# Design review: a nanobody against an ArnR1-like winged helix-turn-helix protein

The target, an ArnR1-like winged helix-turn-helix domain-containing protein: MDKQKVIIYQGRTSPFSPTCIEIMDYFLSYPDLYHTAMTVSLYLEKSSDSVKNCMNLLLKNSYLTKKLDSGHVYFITKENMEFWATDFKNHILNQHEIEKAKFS

The starting nanobody (VHH): QVQLVESGGGLVQAGGSLRLSCAASGSIGSFIYLGWYRQAPGKERELVAAILIDGRLIYADSVKGRFTISRDNAKNTVYLQMNSLKPEDTAVYYCNFELPGTRSSGRGPGDYWGKGTPVTVSS

In silico complex, binder last:
Amino acid sequence: MDKQKVIIYQGRTSPFSPTCIEIMDYFLSYPDLYHTAMTVSLYLEKSSDSVKNCMNLLLKNSYLTKKLDSGHVYFITKENMEFWATDFKNHILNQHEIEKAKFS
Amino acid sequence: QVQLVESGGGLVQAGGSLRLSCAASGSIGSFIYLGWYRQAPGKERELVAAILIDGRLIYADSVKGRFTISRDNAKNTVYLQMNSLKPEDTAVYYCNFELPGTRSSGRGPGDYWGKGTPVTVSS
Repeated sequence: MDKQKVIIYQGRTSPFSPTCIEIMDYFLSYPDLYHTAMTVSLYLEKSSDSVKNCMNLLLKNSYLTKKLDSGHVYFITKENMEFWATDFKNHILNQHEIEKAKFS
Repeated sequence: QVQLVESGGGLVQAGGSLRLSCAASGSIGSFIYLGWYRQAPGKERELVAAILIDGRLIYADSVKGRFTISRDNAKNTVYLQMNSLKPEDTAVYYCNFELPGTRSSGRGPGDYWGKGTPVTVSS
């Protein structure tokens, strides 16, 4: 297990920010479709910059895949889904342990 | 491929109305969004209105309550009803269809634009 993942996901580098989670929920809702940063921004009604920053972070962590076609095209593979499901579950469990420690 | 043809633009006095149409040649199937953009001289292109894949309608704040986007699936046509027009609505209006590619078919997304229809609102 990568202990840096657990510790470092505070603040601006976390792939589990609210915007990143909304992006993943969108891709998981339409797993057969190819998307662009523009269509994600329109769907989520969020700024292009915030969406691009989150999408780059999701790519870096292997939760999404990109290919170059007539521009940058994004999609989610079964492998991406597995990595996300595992790491997001661990994120939720870690948040539960943090909250439990606060109230013990 | 898909070709988009806009119509309904023109010159209108402030307070007037126009209805823009965007007809697609060929089958569009499913879509990510169908929408209208506009560009005034010397300004960046901006979103006016769109219909999203989940059926939501979005509007720029500057046009809310005055403009209505709608579609006719039988005719592959998207409309923009523009009421209470103001001089600041003067622009070239572009129809845009973003059609998805799919992993199962291997087709990439298609981004289709019309040539634009000019709208001038005089005071």

The site on the target comprised helical residues Tyr26, Met38, Thr39, Leu42 and Tyr43, strand residues Val73 and Phe75, and loop residues Tyr30 to Thr36, Glu45, Ile76 and Thr77. Numbering runs sequentially along each chain, with no antibody scheme.

Every structure and binding effect described here was computed, not measured. Each round mutated the baseline, meaning the best design so far. The first baseline was the starting nanobody, which could not be placed reliably on the target.

## The binder's CDR2 and CDR3

In round 1, the CDR2 mutation R56W was expected to weaken the complex. It exchanged a positive charge for a large aromatic ring, but neither version had a dependable position from which to judge contacts. The baseline stayed.

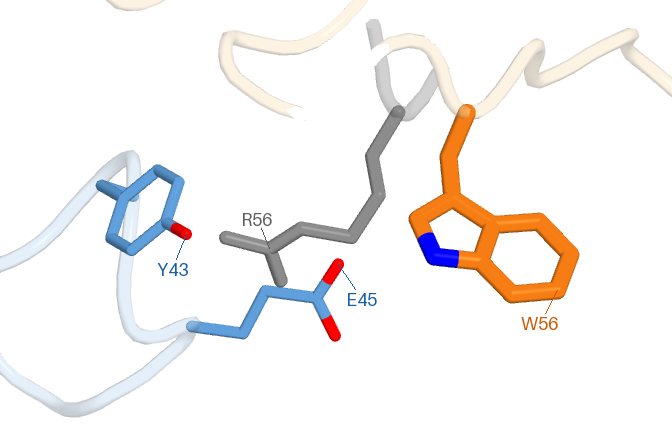
R56W near target Tyr43 and Glu45, with the old side chain in gray, the new one in orange and target residues in blue. The close-ups each come from a single predicted structure, whose polar contacts are dashed; the discussion ignores those that don't recur across predictions.

Round 2 modified CDR3 through T102W, G108A and P109W, and predicted affinity fell. The added hydrophobic bulk produced no settled binding mode, and the mutations were dropped.

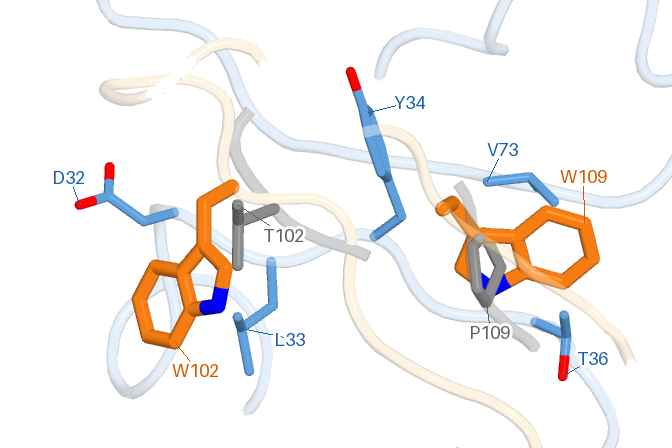
P109W and T102W with target Asp32, Leu33, Tyr34, Thr36 and Val73.

For round 3's R103S, the takeaway was poorer predicted binding. A long, charged CDR3 side chain became short and neutral, but placement remained too uncertain to explain the loss. Arg103 was kept.

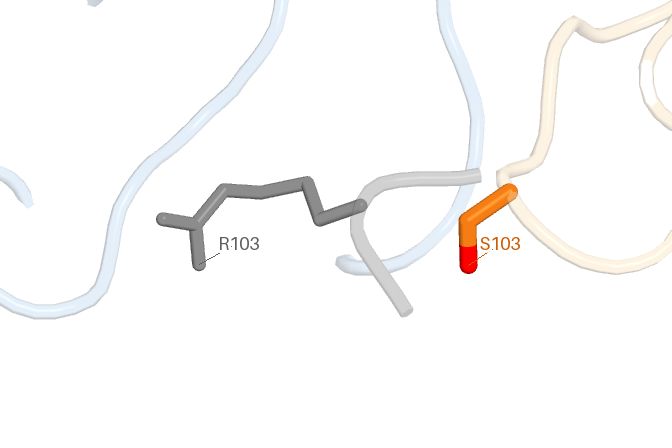
R103S, with the old binder laid onto the new pose and no target residue close enough to draw.

In round 4's variant, with D54F in CDR2 and T102I and P109F in CDR3, modelled recognition was worse. Making both loops greasier did not anchor the nanobody, so the baseline stood.

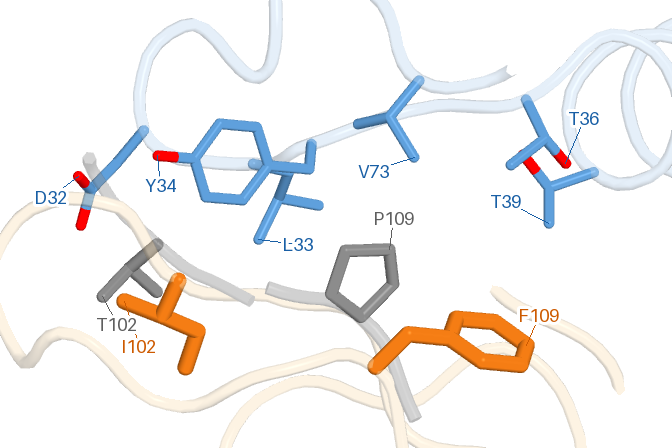
P109F and T102I with target Asp32, Leu33, Tyr34, Thr36, Thr39 and Val73.

With I53T in CDR2 and G101S in CDR3, the binder's hold was predicted to loosen in round 5. Both mutations introduced hydroxyl groups, with no reliable contacts to interpret. Neither was retained.

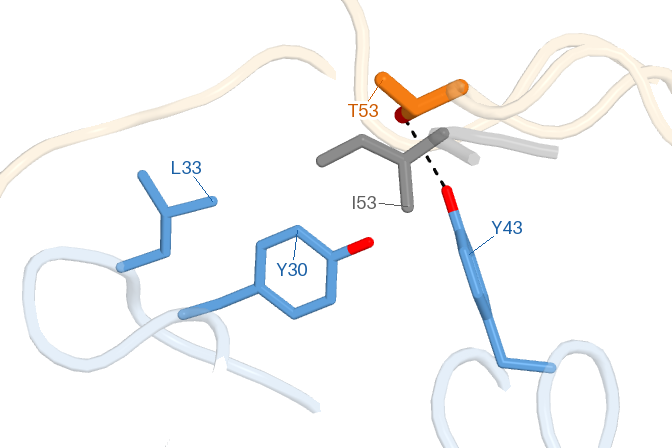
I53T with target Tyr30, Leu33 and Tyr43.

Round 6's S104K was expected to give a weaker complex. The extra positive charge in CDR3 left the orientation unresolved, and Ser104 stayed.

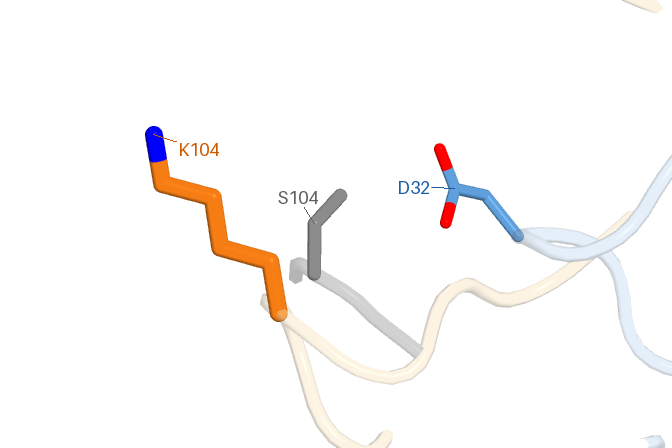
S104K with target Asp32.

## CDR1 and the other binder loops

Round 7 introduced Y33W in CDR1 and R56Y in CDR2, and computed affinity dropped. With a larger ring at 33 and no charge at 56, the binder still lacked a credible placement. The pair was discarded.

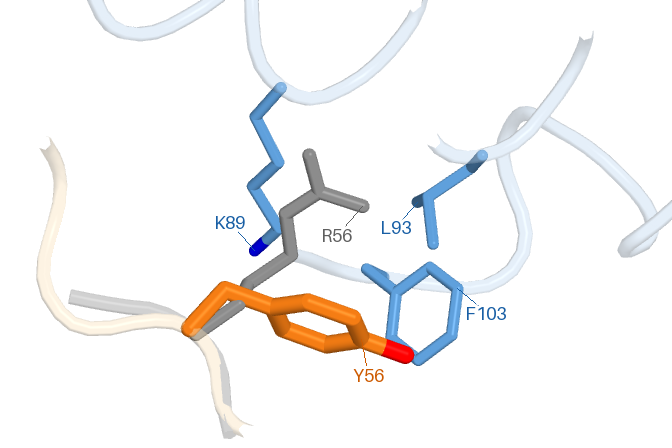
R56Y, with the old binder laid onto the new pose, near target Lys89, Leu93 and Phe103.

The verdict on Y33F and R56V in round 8 was that predicted binding deteriorated. Removing the tyrosine hydroxyl and the arginine charge yielded no trustworthy contacts, and the baseline was unchanged.

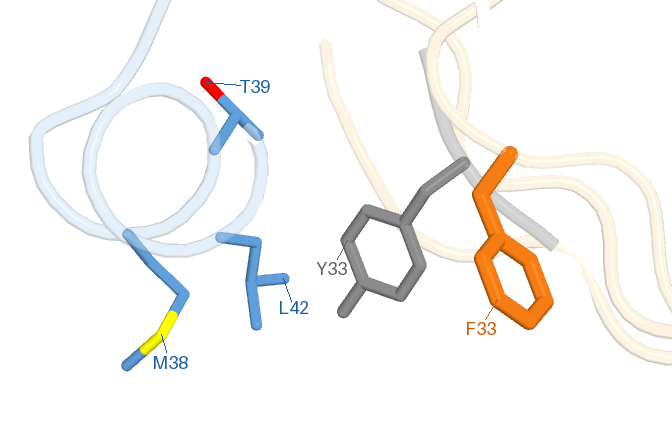
Y33F with target Met38, Thr39 and Leu42.

In the D54E and T102G variant of round 9, recognition was predicted to be poorer. A longer acid in CDR2 and a more flexible CDR3 again left the docking uncertain, so neither went forward.

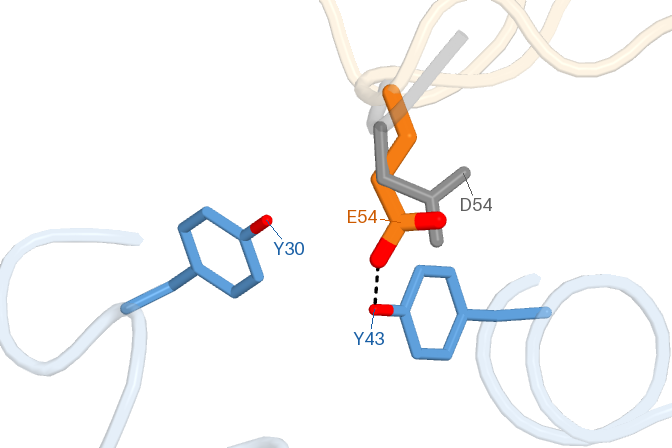
D54E with target Tyr30 and Tyr43.

With the CDR1 mutations G29S and Y33H, round 10 was predicted to tighten the binder's hold greatly. The nanobody now had a defined position, with His33 resting against target Leu42 and Ser29 making no consistent contact. The smaller imidazole may have fitted against the helix better than the bulkier rings had. Serine could also have stiffened the loop, however, and the two were never separated. This variant became the baseline.

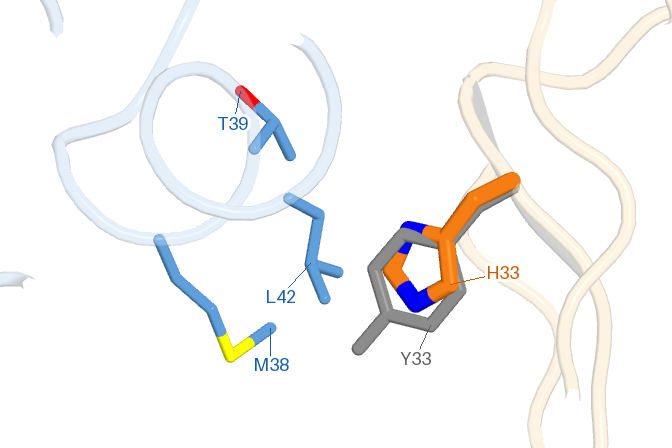
Y33H with target Met38, Thr39 and Leu42.

## Around the target's Met38 to Tyr43

Round 11's L52V, in CDR2, was expected to strengthen the complex. Valine preserved leucine's contacts with target Leu42 and Tyr43, while binder Ala50 and framework Leu47 newly reached Leu42. The shorter side chain probably let this face of the nanobody settle closer to the helix. Val52 was carried forward.

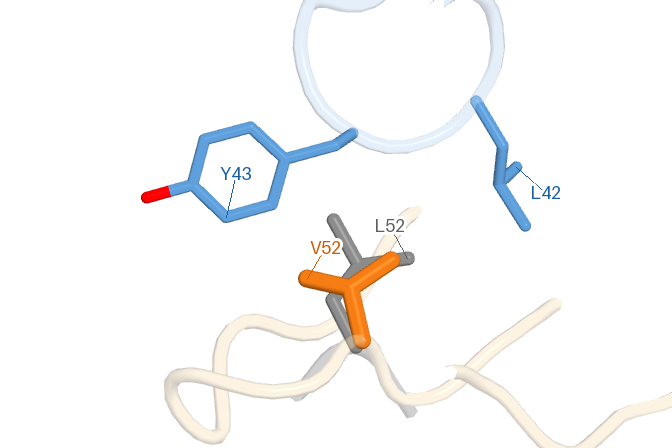
L52V with target Leu42 and Tyr43.

Round 12 combined I32A in CDR1 with E98Q and P100L in CDR3, and predicted affinity rose. Binder Ala32 gave up isoleucine's contact with target Thr39. Glu98 had only grazed target Thr36 and Thr39, whereas Gln98 lay against Met38 and Thr39. Pro100 had just brushed target Leu33, while Leu100 pressed against both Leu33 and Thr39.

Elsewhere, binder Phe31 gained target Leu33, and binder His33 met Thr39 and hydrogen-bonded to its backbone. Binder Arg103 lost contact with target Thr77. A neutral amide and a longer hydrocarbon plausibly suited this uncharged patch, though no single mutation could be credited. All three entered the baseline.

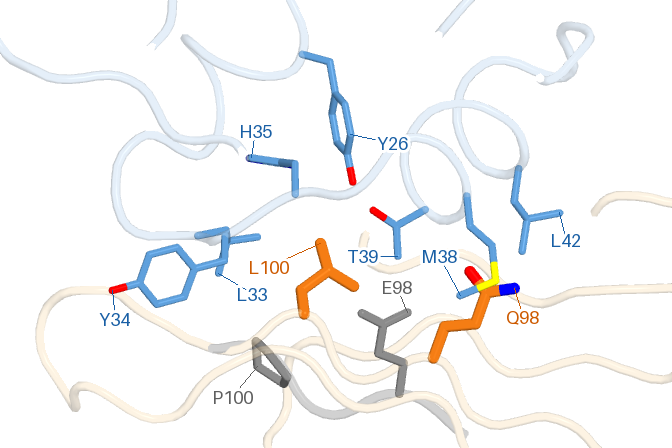
P100L and E98Q with target residues including Leu33, Tyr34, Met38 and Thr39.

For round 13, with F31G in CDR1 and L100I and D111L in CDR3, the takeaway was weaker predicted binding. Gly31 lost the phenyl ring's contacts with target Tyr30 and Leu33, and binder Ile53 came away from target Tyr26 and Tyr30. Ile100 and Leu111 kept their predecessors' partners, and binder Trp113 gained target Met38. The loss of packing around Tyr30 seemed the likeliest cause, although it was not isolated. The baseline stayed.

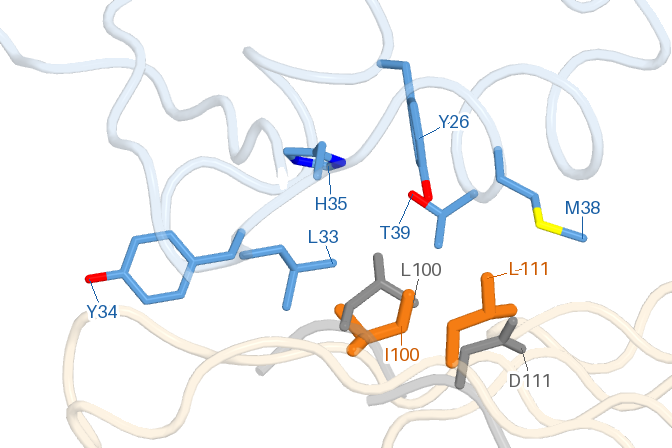
L100I and D111L with target residues including Leu33, Met38 and Thr39.

In round 14's V52I variant, modelled recognition was poorer. Val52 by now touched only target Tyr43, and isoleucine reached Leu42 as well, so the contacts alone did not explain the decline. Since both leucine and isoleucine trailed valine, the space probably suited the smaller side chain. Val52 remained.

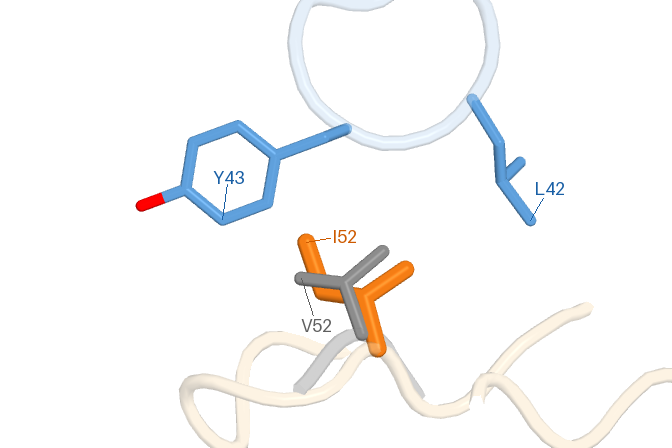
V52I with target Leu42 and Tyr43.

With D111N in CDR3, the binder's hold was predicted to stay about the same in round 15. Both acid and amide lay against target Met38, suggesting that the charge mattered little there. The baseline kept Asp111.

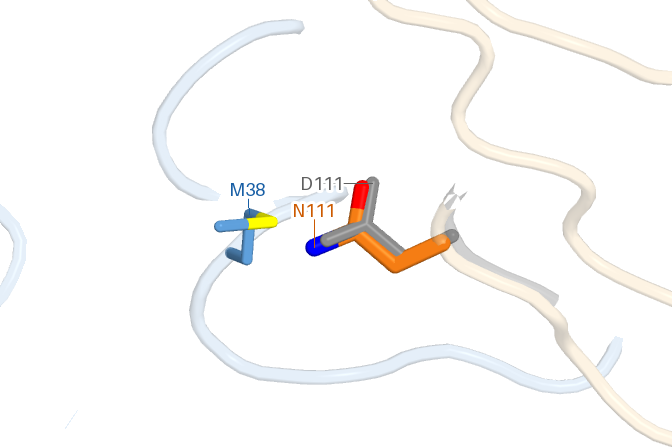
D111N with target Met38.

## The binder's Arg103 and the target's loops

Round 16's F31I, R56L and R103P, one in each CDR, were expected to weaken the complex severely. In the baseline, binder Phe31 had covered target Tyr30 and Leu33. Binder Arg56 had formed a salt bridge with target Glu45 and a hydrogen bond to the Tyr43 backbone. Binder Arg103 had lain against target Asp32, Tyr34 and Phe75, hydrogen-bonding through its backbone to Asp32 and through its side chain to the Ile76 backbone.

The variant could no longer be placed reliably. Neither leucine nor proline could reproduce arginine's side-chain bonds, but the blame could not be divided among the three mutations. All were discarded.

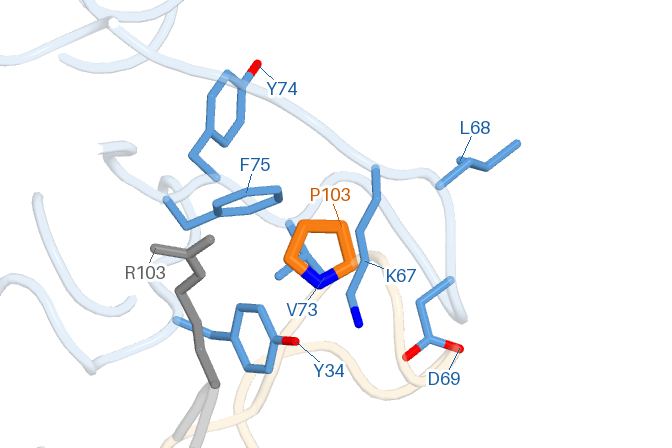
R103P, with the variant laid onto the earlier design's pose, near target residues including Tyr34, Val73 and Phe75.

Round 17 paired H33Y with R103P, and predicted affinity fell sharply. Binder Tyr33 touched target Met38, Thr39 and Leu42, but lacked histidine's Tyr43 contact and its hydrogen bond to Thr39. Pro103 sat against target Asp32, Leu33, Tyr34 and Phe75 with none of arginine's hydrogen bonds. Binder Phe31 also lost target Leu33, and binder Ala50 and Ile58 lost Leu42.

The larger ring may have displaced the binder from the helix, while proline, which has no backbone NH, may have disrupted the loop pairing. Their shares were unresolved, and the baseline stood.

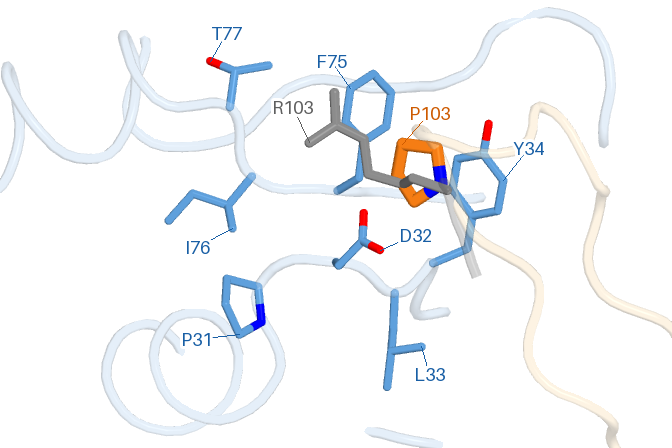
R103P with target residues including Asp32, Leu33, Tyr34, Phe75 and Ile76.

## The whole interface

The best design overall came from round 12 and carried G29S, I32A, Y33H, L52V, E98Q and P100L. It had a confidently modelled interface and was predicted to bind far better than the start.

Its sequence: QVQLVESGGGLVQAGGSLRLSCAASGSISSFAHLGWYRQAPGKERELVAAIVIDGRLIYADSVKGRFTISRDNAKNTVYLQMNSLKPEDTAVYYCNFQLLGTRSSGRGPGDYWGKGTPVTVSS

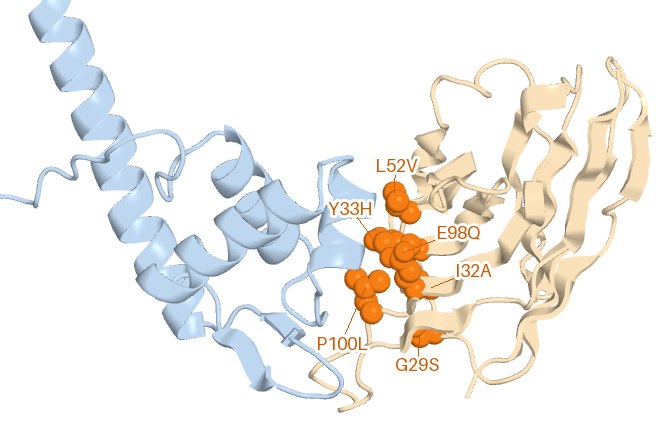
The final complex, with the target in pale blue, the binder in pale orange and side chains that differ from the start as orange spheres.

Against the target's Met38 to Tyr43 helix, the predictions favored compact binder side chains: histidine at 33, bonded to the Thr39 backbone, and valine at 52, the only gain traced to a single mutation. Binder Leu47, Ala50 and Ile58 supplied the hydrophobic surface around target Leu42. Neutral Gln98 accompanied better packing on Met38 and Thr39, while 111 accepted aspartate or asparagine.

The target patch formed by Tyr26, Tyr30 and Leu33 appeared to want nonpolar cover, supplied by binder Phe31, Ile53 and Leu100. Binder Pro109 lay against target Tyr34, Thr36 and Val73.

Polar groups secured the modelled edges. Binder Asp54 and Arg56 bonded to target Tyr43, and Arg56 also paired with Glu45. Binder Gly101 paired with the target's Tyr34 backbone, while Arg103 and Ser104 engaged Asp32.

The predictions argued against enlarging Val52. With less certainty, because the mutations came in groups, they also disfavored larger rings at 33, losing the ring at 31 and proline at 103. Every variant that replaced Arg56 or Arg103 was predicted to bind worse, so both looked worth keeping.